# Designing a minibinder for GTP-dependent dephospho-CoA kinase

The target was GTP-dependent dephospho-CoA kinase from unclassified Theionarchaea.

Target sequence: MTLKMTKEAQERMQERIGVLITGEIPEPYQILRQMLKGEKVIAIGDVVAENLIKAGIEPDMMVVDGKSMREEREIAVQCDITVKNRASEITEELMEAIRKGYKRIYVEGEEDLAALPAILYAEENSVIVYGQPSEGIMVIRPTEENKETVRKTLELFEKLE

Starting binder sequence: GFVPLIGPTAKNAIKLMRKRHKEGKPVFVIVLDKKDYEIVKKEYEKYKNSGEPLVLLYLSKNDEIEDAAGNKLSISKKELLDKAYDKAFVNR

Co-folded model of the target and the binder:
């Protein structure tokens, strides 16, 4: 079952959860490293995954679309599974890959919405990290409150198929 | 819920504070640069009595933490960062 973004879901998603760490790269990642206490790290997006690694933070899961300029081929070659996910969608195959915990998930399409299933399925001792264009990174703990927020947000998506 | 902002430039911190004030939403900002902090603190003064939760802290390169009133807080950098993303914001 694929989920399609709706106007209502998009409005709910503008209410951000977690911590926004801003600054010039690599500063937000250095701050994140100091916040981590051995959590599993889930990286959403190529730039995030790359800069986490450069800061000495090895992601336990990466969801990437390979469109980062210099790093595309290195990331794509190392991926464990490829899934299709069009813009504004969360496909069943993307959700299932995240639920199953593949370490390196390559997305043909767009991976931006992968943060939602990542939060939903993450173990409690995890953090989900995704980029805020031009500003920094969002860091989200998959607390039960945050998972419930995600469940309610996903209920606003249109079910396809 | 609170969305803490860590490490903003003065411009970005002020932009957030103005937006959240218009929305009637809480603000929590940790500034890492002393020059930016002094600028943001001036803007903070405009809103500190507005009734909305508004927290502005400075975290120095020496890991010292100062609140907007100039008080040196006794918590560590690690405790501050933990609170920013753990209990202080989940339990509100």

All structures and binding effects here were predicted by a model, so experiments might show something different.

## The binder's third helix and the loop at position 7

The first mutant, glycine 7 to leucine in a loop with lysine 77 to histidine in the third helix, was inferior to the starting design by the score. Neither binder could be placed reliably on the target, so no contacts could explain the difference.

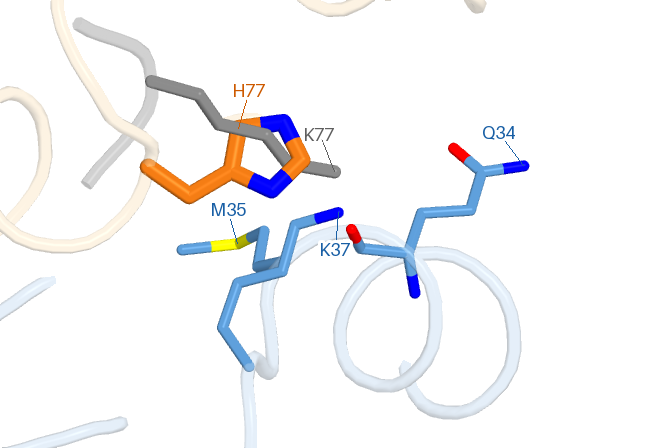
Lysine 77 to histidine near target Gln34, Met35 and Lys37, with the old binder laid onto the new pose, the old side chain gray, the new one orange and target residues blue. Dashes in these pictures mark polar contacts in a single prediction; the text goes by what most predictions agree on, which may be fewer bonds.

Leucine 81 to valine was predicted to impair binding. Valine is shorter and generally less suited to a helix, which may have mattered, but the binding pose remained uncertain.

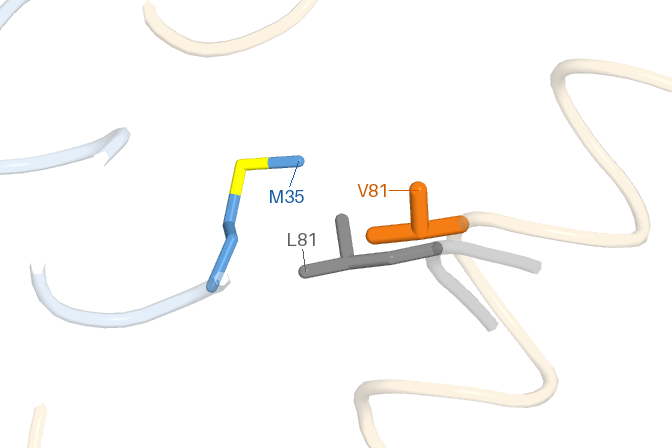
Leucine 81 to valine near target Met35, with the old binder laid onto the new pose.

Lysine 78 to leucine with aspartate 82 to tryptophan gave an inferior score. Trading two charges on the third helix for hydrophobic side chains produced no convincing pose, and the starting design remained the current lead.

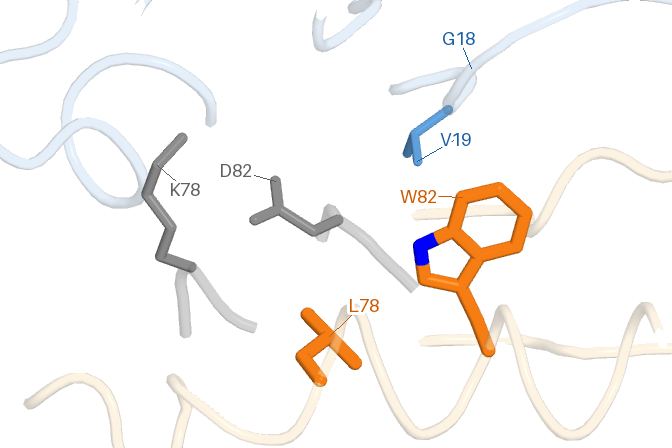
Aspartate 82 to tryptophan and lysine 78 to leucine near target Gly18 and Val19, with the old binder laid onto the new pose.

## The binder's first strand and its surroundings

Valine 3 to leucine in the first strand, together with asparagine 12 to leucine in the first helix, was predicted to improve binding greatly. A well-defined pose appeared. Binder Leu3 lay against target Arg16 and Ile17, with a backbone hydrogen bond to Arg16, while binder Leu12 only grazed target Thr22 and Glu135. Leucine plausibly suited the nonpolar surface of an isoleucine and an arginine's hydrocarbon stem, but either mutation could have driven the gain. Both were carried forward in the current lead.

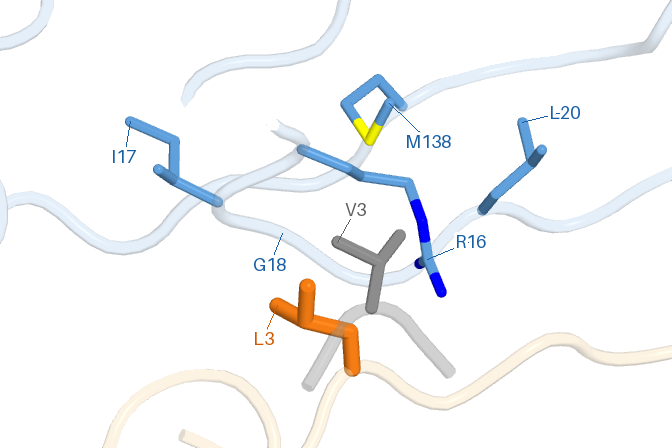
Valine 3 to leucine beside target Arg16, Ile17, Gly18, Leu20 and Met138.

Glycine 7 to threonine, paired with valine 90 to asparagine in the third helix, was far inferior by the score. In the current lead, the backbone of binder Gly7 hydrogen-bonded to target Thr22, and binder Val90 brushed target Glu145. The mutant no longer docked reliably, and this comparison could not separate the two mutations.

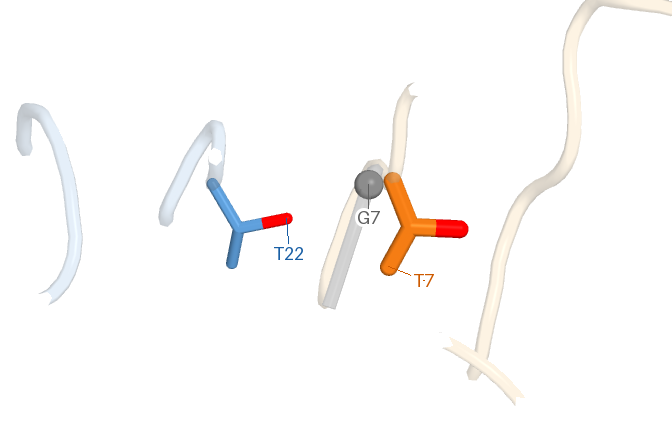
Glycine 7 to threonine beside target Thr22.

Isoleucine 6 to tyrosine was predicted to impair binding severely. From the binder's first strand, Ile6 had nestled among target Val19, Ile21, Ile31 and Met35, while its backbone paired with those of target Leu20 and Thr22. With tyrosine, no dependable pose remained. A large ring with a polar tip probably could not fit this hydrophobic pocket while preserving the backbone pairing.

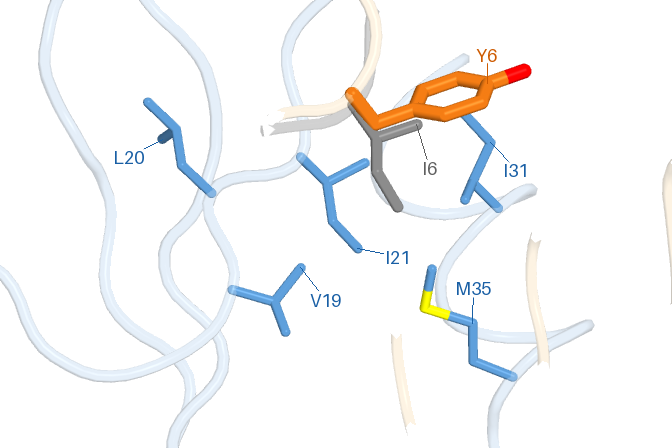
Isoleucine 6 to tyrosine among target Val19, Leu20, Ile21, Ile31 and Met35.

The mutant combining leucine 5 to methionine and glycine 7 to histidine was inferior by the score. Binder Met5 rested on target Leu20, as leucine had. Binder His7 kept the backbone bond to target Thr22, packed against target Thr22, Glu27 and Ile31, and hydrogen-bonded to Glu27. Earlier in the strand, however, binder Leu3 and Pro4 lost their backbone bonds to target Arg16, and Leu3 left target Ile17. Losses at one end may have outweighed gains at the other.

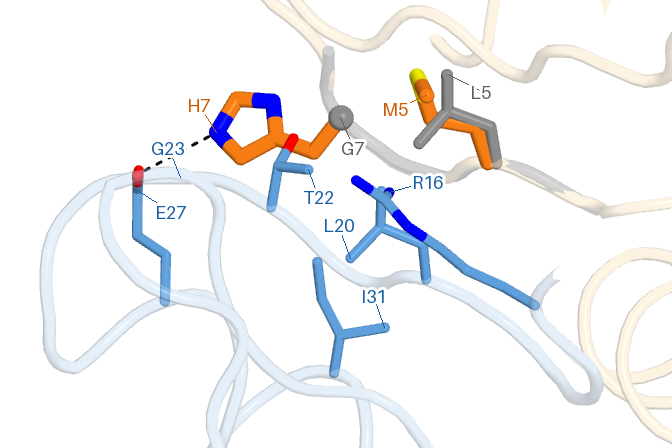
Glycine 7 to histidine and leucine 5 to methionine with target Arg16, Leu20, Thr22, Gly23, Glu27 and Ile31.

A large impairment of binding was predicted for leucine 12 to asparagine with alanine 84 to tyrosine. Both original side chains had made only glancing contact, binder Leu12 with target Thr22 and Glu135, and binder Ala84, in the third helix, with target Val19 and Met35. Even so, the pose became uncertain. Leu12 may have mattered more than its contacts suggested, or tyrosine may have crowded the interface.

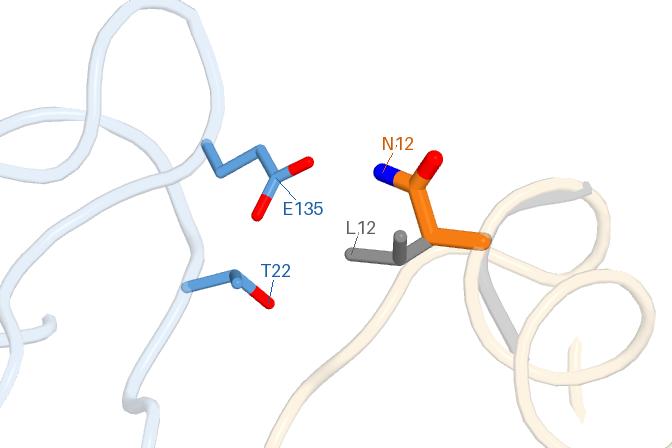
Leucine 12 to asparagine near target Thr22 and Glu135, with the mutant laid onto the earlier design's pose.

## The interface around target Gly18 and Val19

Proline 4 to glycine with isoleucine 75 to methionine was superior by the score. Binder Pro4 had touched target Val19 and made backbone bonds to target Arg16 and Leu20. Gly4 paired with the backbones of target Gly18 and Leu20, and binder Phe2 also paired with Gly18. Glycine has the amide hydrogen that proline lacks, so better strand pairing was a plausible cause.

In exchange, binder Leu3 lost its bond to target Arg16 and its contact with target Ile17, and binder Ala88 left target Val19. Binder loop position 75 had no persistent target contact before or after, though an indirect contribution remained possible. This mutant became the current lead.

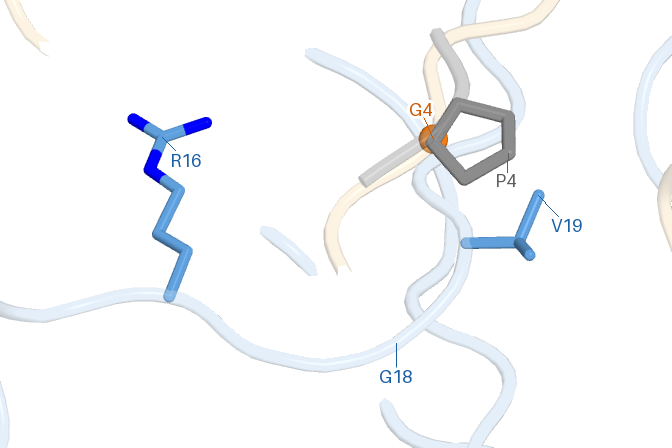
Proline 4 to glycine beside target Arg16, Gly18 and Val19.

Glycine 4 to valine was predicted to improve binding. Valine preserved both backbone pairings and added packing against target Val19. Its branched side chain also favors strand geometry, which probably helped. Binder Leu3 regained target Ile17, binder Leu81 reached target Ile31, and binder Tyr85 hydrogen-bonded to target Arg141. The binder gave up backbone bonds from Phe2 to target Gly18 and from Ile6 to target Thr22, although Ile6 kept its strand pairing, and Tyr85 stopped packing against target Glu39. Val4 joined the current lead.

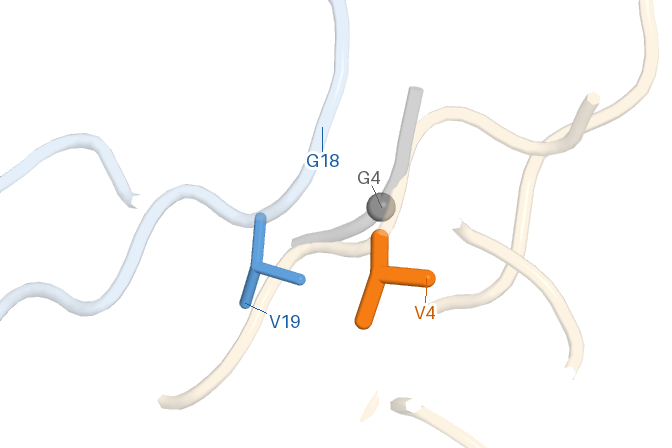
Glycine 4 to valine beside target Gly18 and Val19.

Valine 4 to phenylalanine with alanine 88 to leucine produced a far inferior score. Binder Phe4 retained valine's contacts, and binder Leu88 extended from target Gly18 to Val19 and Arg141. Hydrogen bonds formed elsewhere, but binder Leu3, Leu81 and Phe89 lost their packing against target Ile17, Ile31 and Gly18, respectively. Two larger side chains meeting over one patch may have wedged neighboring surfaces apart.

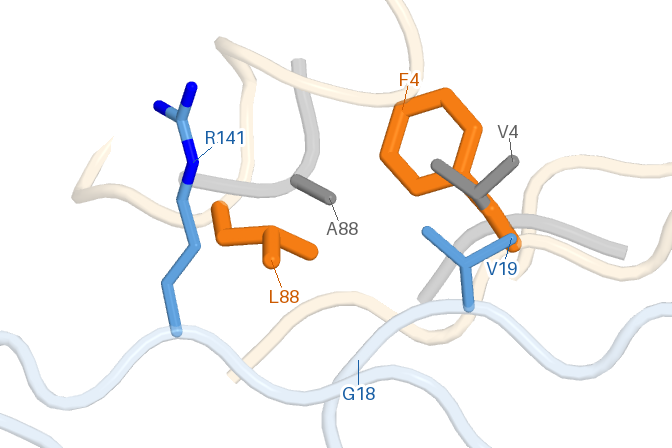
Valine 4 to phenylalanine and alanine 88 to leucine with target Gly18, Val19 and Arg141.

## Around target Thr22, and the far end of the binder's third helix

Isoleucine 6 to proline was predicted to impair binding greatly, and the binder lost its defined pose. Proline cannot donate a backbone hydrogen bond and has less reach than isoleucine. It probably disrupted both the pairing with target Leu20 and Thr22 and the filling of the adjacent hydrophobic pocket.

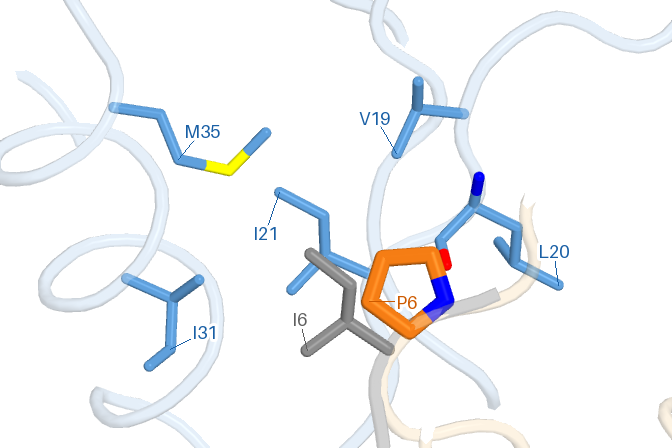
Isoleucine 6 to proline among target Val19, Leu20, Ile21, Ile31 and Met35.

Proline 8 to valine left predicted binding essentially unchanged. In the binder's loop, Pro8 had skimmed target Thr22, whereas Val8 made a backbone hydrogen bond to it. The extra bond brought no evident benefit, and the mutation was not kept.

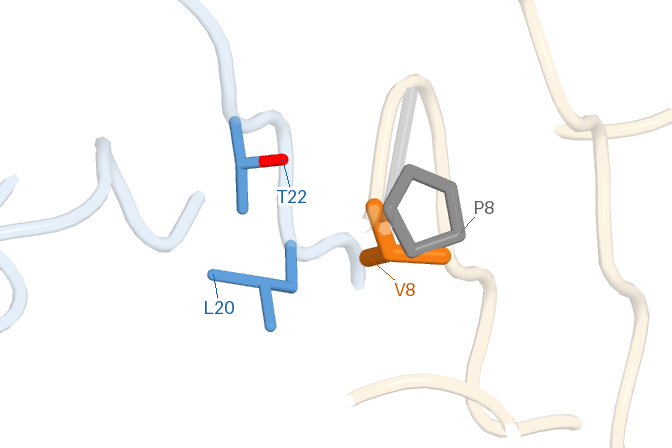
Proline 8 to valine near target Leu20 and Thr22.

Glycine 7 to isoleucine with proline 8 to arginine scored about level with the current lead. Binder Ile7 packed against target Thr22, while Arg8 took over the backbone bond to that residue and formed a salt bridge with target Glu27. Binder Tyr85 also gained packing against target Lys37 and Glu39. The cost of removing water from the charges may have offset these additions, and neither mutation was carried forward.

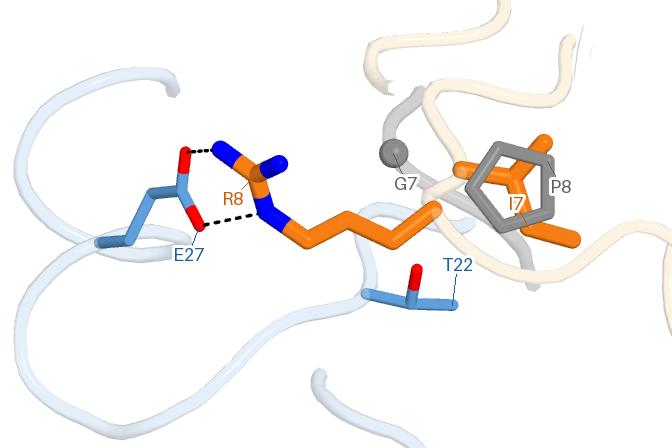
Proline 8 to arginine and glycine 7 to isoleucine beside target Thr22 and Glu27.

On its own, valine 90 to asparagine made no appreciable difference to the score. Neither side chain held a lasting target contact, and valine stayed. This pointed toward binder Thr7 as the problem in the earlier double mutant, although the lead had since changed. Size or branching alone could not explain that result, because the mutant containing Ile7 had been tolerated.

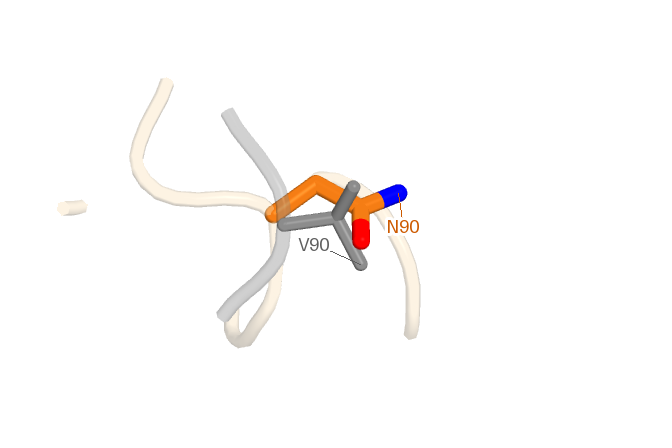
Valine 90 to asparagine, with no target residue close enough to be drawn.

## The binder's first strand and third helix together

Leucine 3 to tryptophan with tyrosine 85 to arginine was predicted to impair binding sharply. Binder Trp3 stayed against target Arg16 and bonded to its backbone, but lost target Ile17. Binder Tyr85 had packed against target Met35 and Arg141 and hydrogen-bonded to target Glu39 and Arg141. Arg85 still touched Met35, bonded to its backbone and formed a salt bridge with Glu39, but brought its positive charge close to target Lys37 and Arg141.

The salt bridge to target Lys37 passed from binder Asp86 to Asp82, and binder Leu81 and Phe89 lost some packing. Charge repulsion and a poorer strand fit could both have contributed.

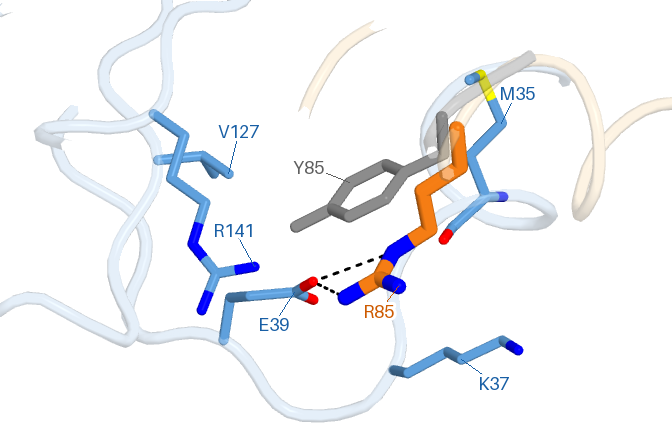
Tyrosine 85 to arginine among target Met35, Lys37, Glu39, Val127 and Arg141.

The mutant with isoleucine 6 to serine and aspartate 82 to tyrosine was far inferior by the score, and its pose shifted. Binder Ser6 hydrogen-bonded to target Thr22, Gly23 and Glu27 but made none of isoleucine's hydrophobic contacts. Binder Leu3 came away from target Arg16 and Ile17, and binder Val4 lost its pairing with target Gly18. On the binder's helix, Tyr82 leaned on target Lys37, which aspartate had scarcely reached, and Lys77 bonded to target Gln34. Given the other position 6 mutants, losing isoleucine was the likelier cause.

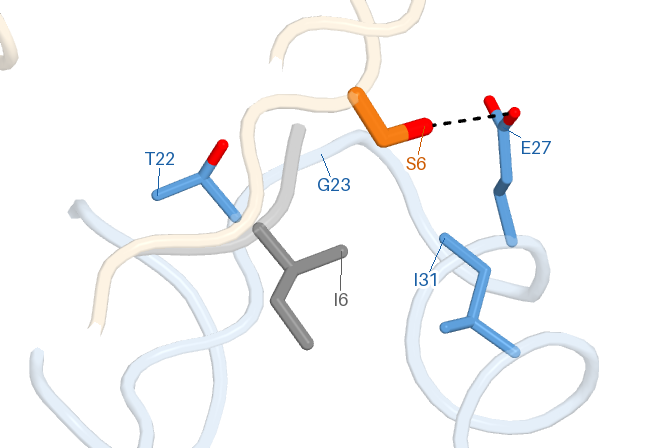
Isoleucine 6 to serine near target Thr22, Gly23, Glu27 and Ile31, with the old binder laid onto the new pose.

Valine 4 to leucine with lysine 77 to arginine was predicted to impair binding. Binder Leu4 kept valine's contacts, and binder Arg77 hydrogen-bonded to target Gln34, which lysine had only brushed. Despite added backbone bonds elsewhere, binder Leu3, Ile6 and Leu81 lost packing against target Ile17, Val19 and Ile31, respectively. The resemblance to the Phe4 mutant suggested that a larger residue at position 4 disturbed its neighbors, though neither enlargement was tested alone.

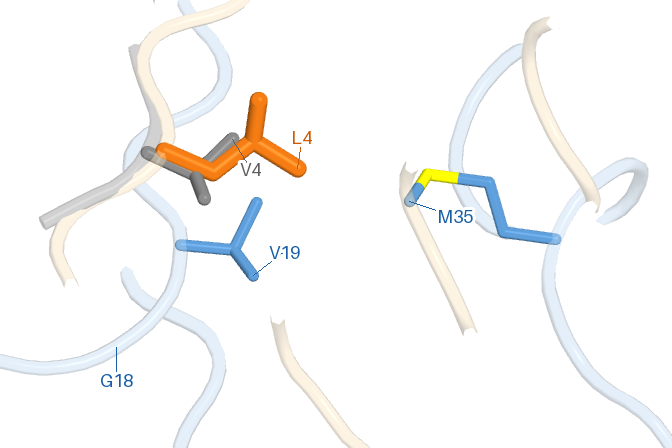
Valine 4 to leucine beside target Gly18, Val19 and Met35.

## The whole interface

The best design was the lead established by glycine 4 to valine. Relative to the start, it carried valine 3 to leucine, proline 4 to valine, asparagine 12 to leucine and isoleucine 75 to methionine. It was far superior by the score, with a confidently predicted interface.

Final binder sequence: GFLVLIGPTAKLAIKLMRKRHKEGKPVFVIVLDKKDYEIVKKEYEKYKNSGEPLVLLYLSKNDEIEDAAGNKLSMSKKELLDKAYDKAFVNR

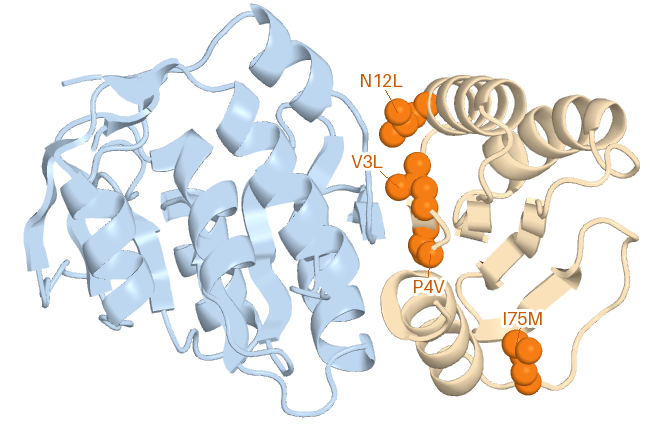
The final complex, with the target pale blue, the binder pale orange and side chains that differ from the start as orange spheres.

The predictions favored a binder strand paired with the backbone of target Gly18, Leu20 and Thr22. Binder position 6 preferred isoleucine, seated among target Val19, Ile21, Ile31 and Met35, and position 4 preferred valine, with a free backbone amide and a compact side chain against target Val19. Binder leucines at positions 3 and 5 covered target Arg16, Ile17 and Leu20. Binder Leu12 rested against target Glu135, though its contribution was never isolated.

The favored design also engaged the target through its third helix. Hydrophobic Leu81 met target Ile31, Gln34 and Met35, small Ala88 sat over target Gly18, and aromatic Phe89 covered target Gly18, Val19, Ile140 and Arg141. Binder Tyr85 offered an uncharged ring that could hydrogen-bond to both target Glu39 and Arg141. Salt bridges joined binder Asp86 to target Lys37 and binder Lys25 to target Glu15, where nearby binder Glu23 posed a possible, untested repulsion.

The predictions argued against tyrosine or proline at binder position 6. Less directly, they disfavored serine there, threonine at 7, extra bulk at 3, 4, 84 or 88, and positive charge at 85. Overall, they favored preserving strand pairing and close hydrophobic packing together, since added polar contacts repeatedly failed to make up for a poorer fit.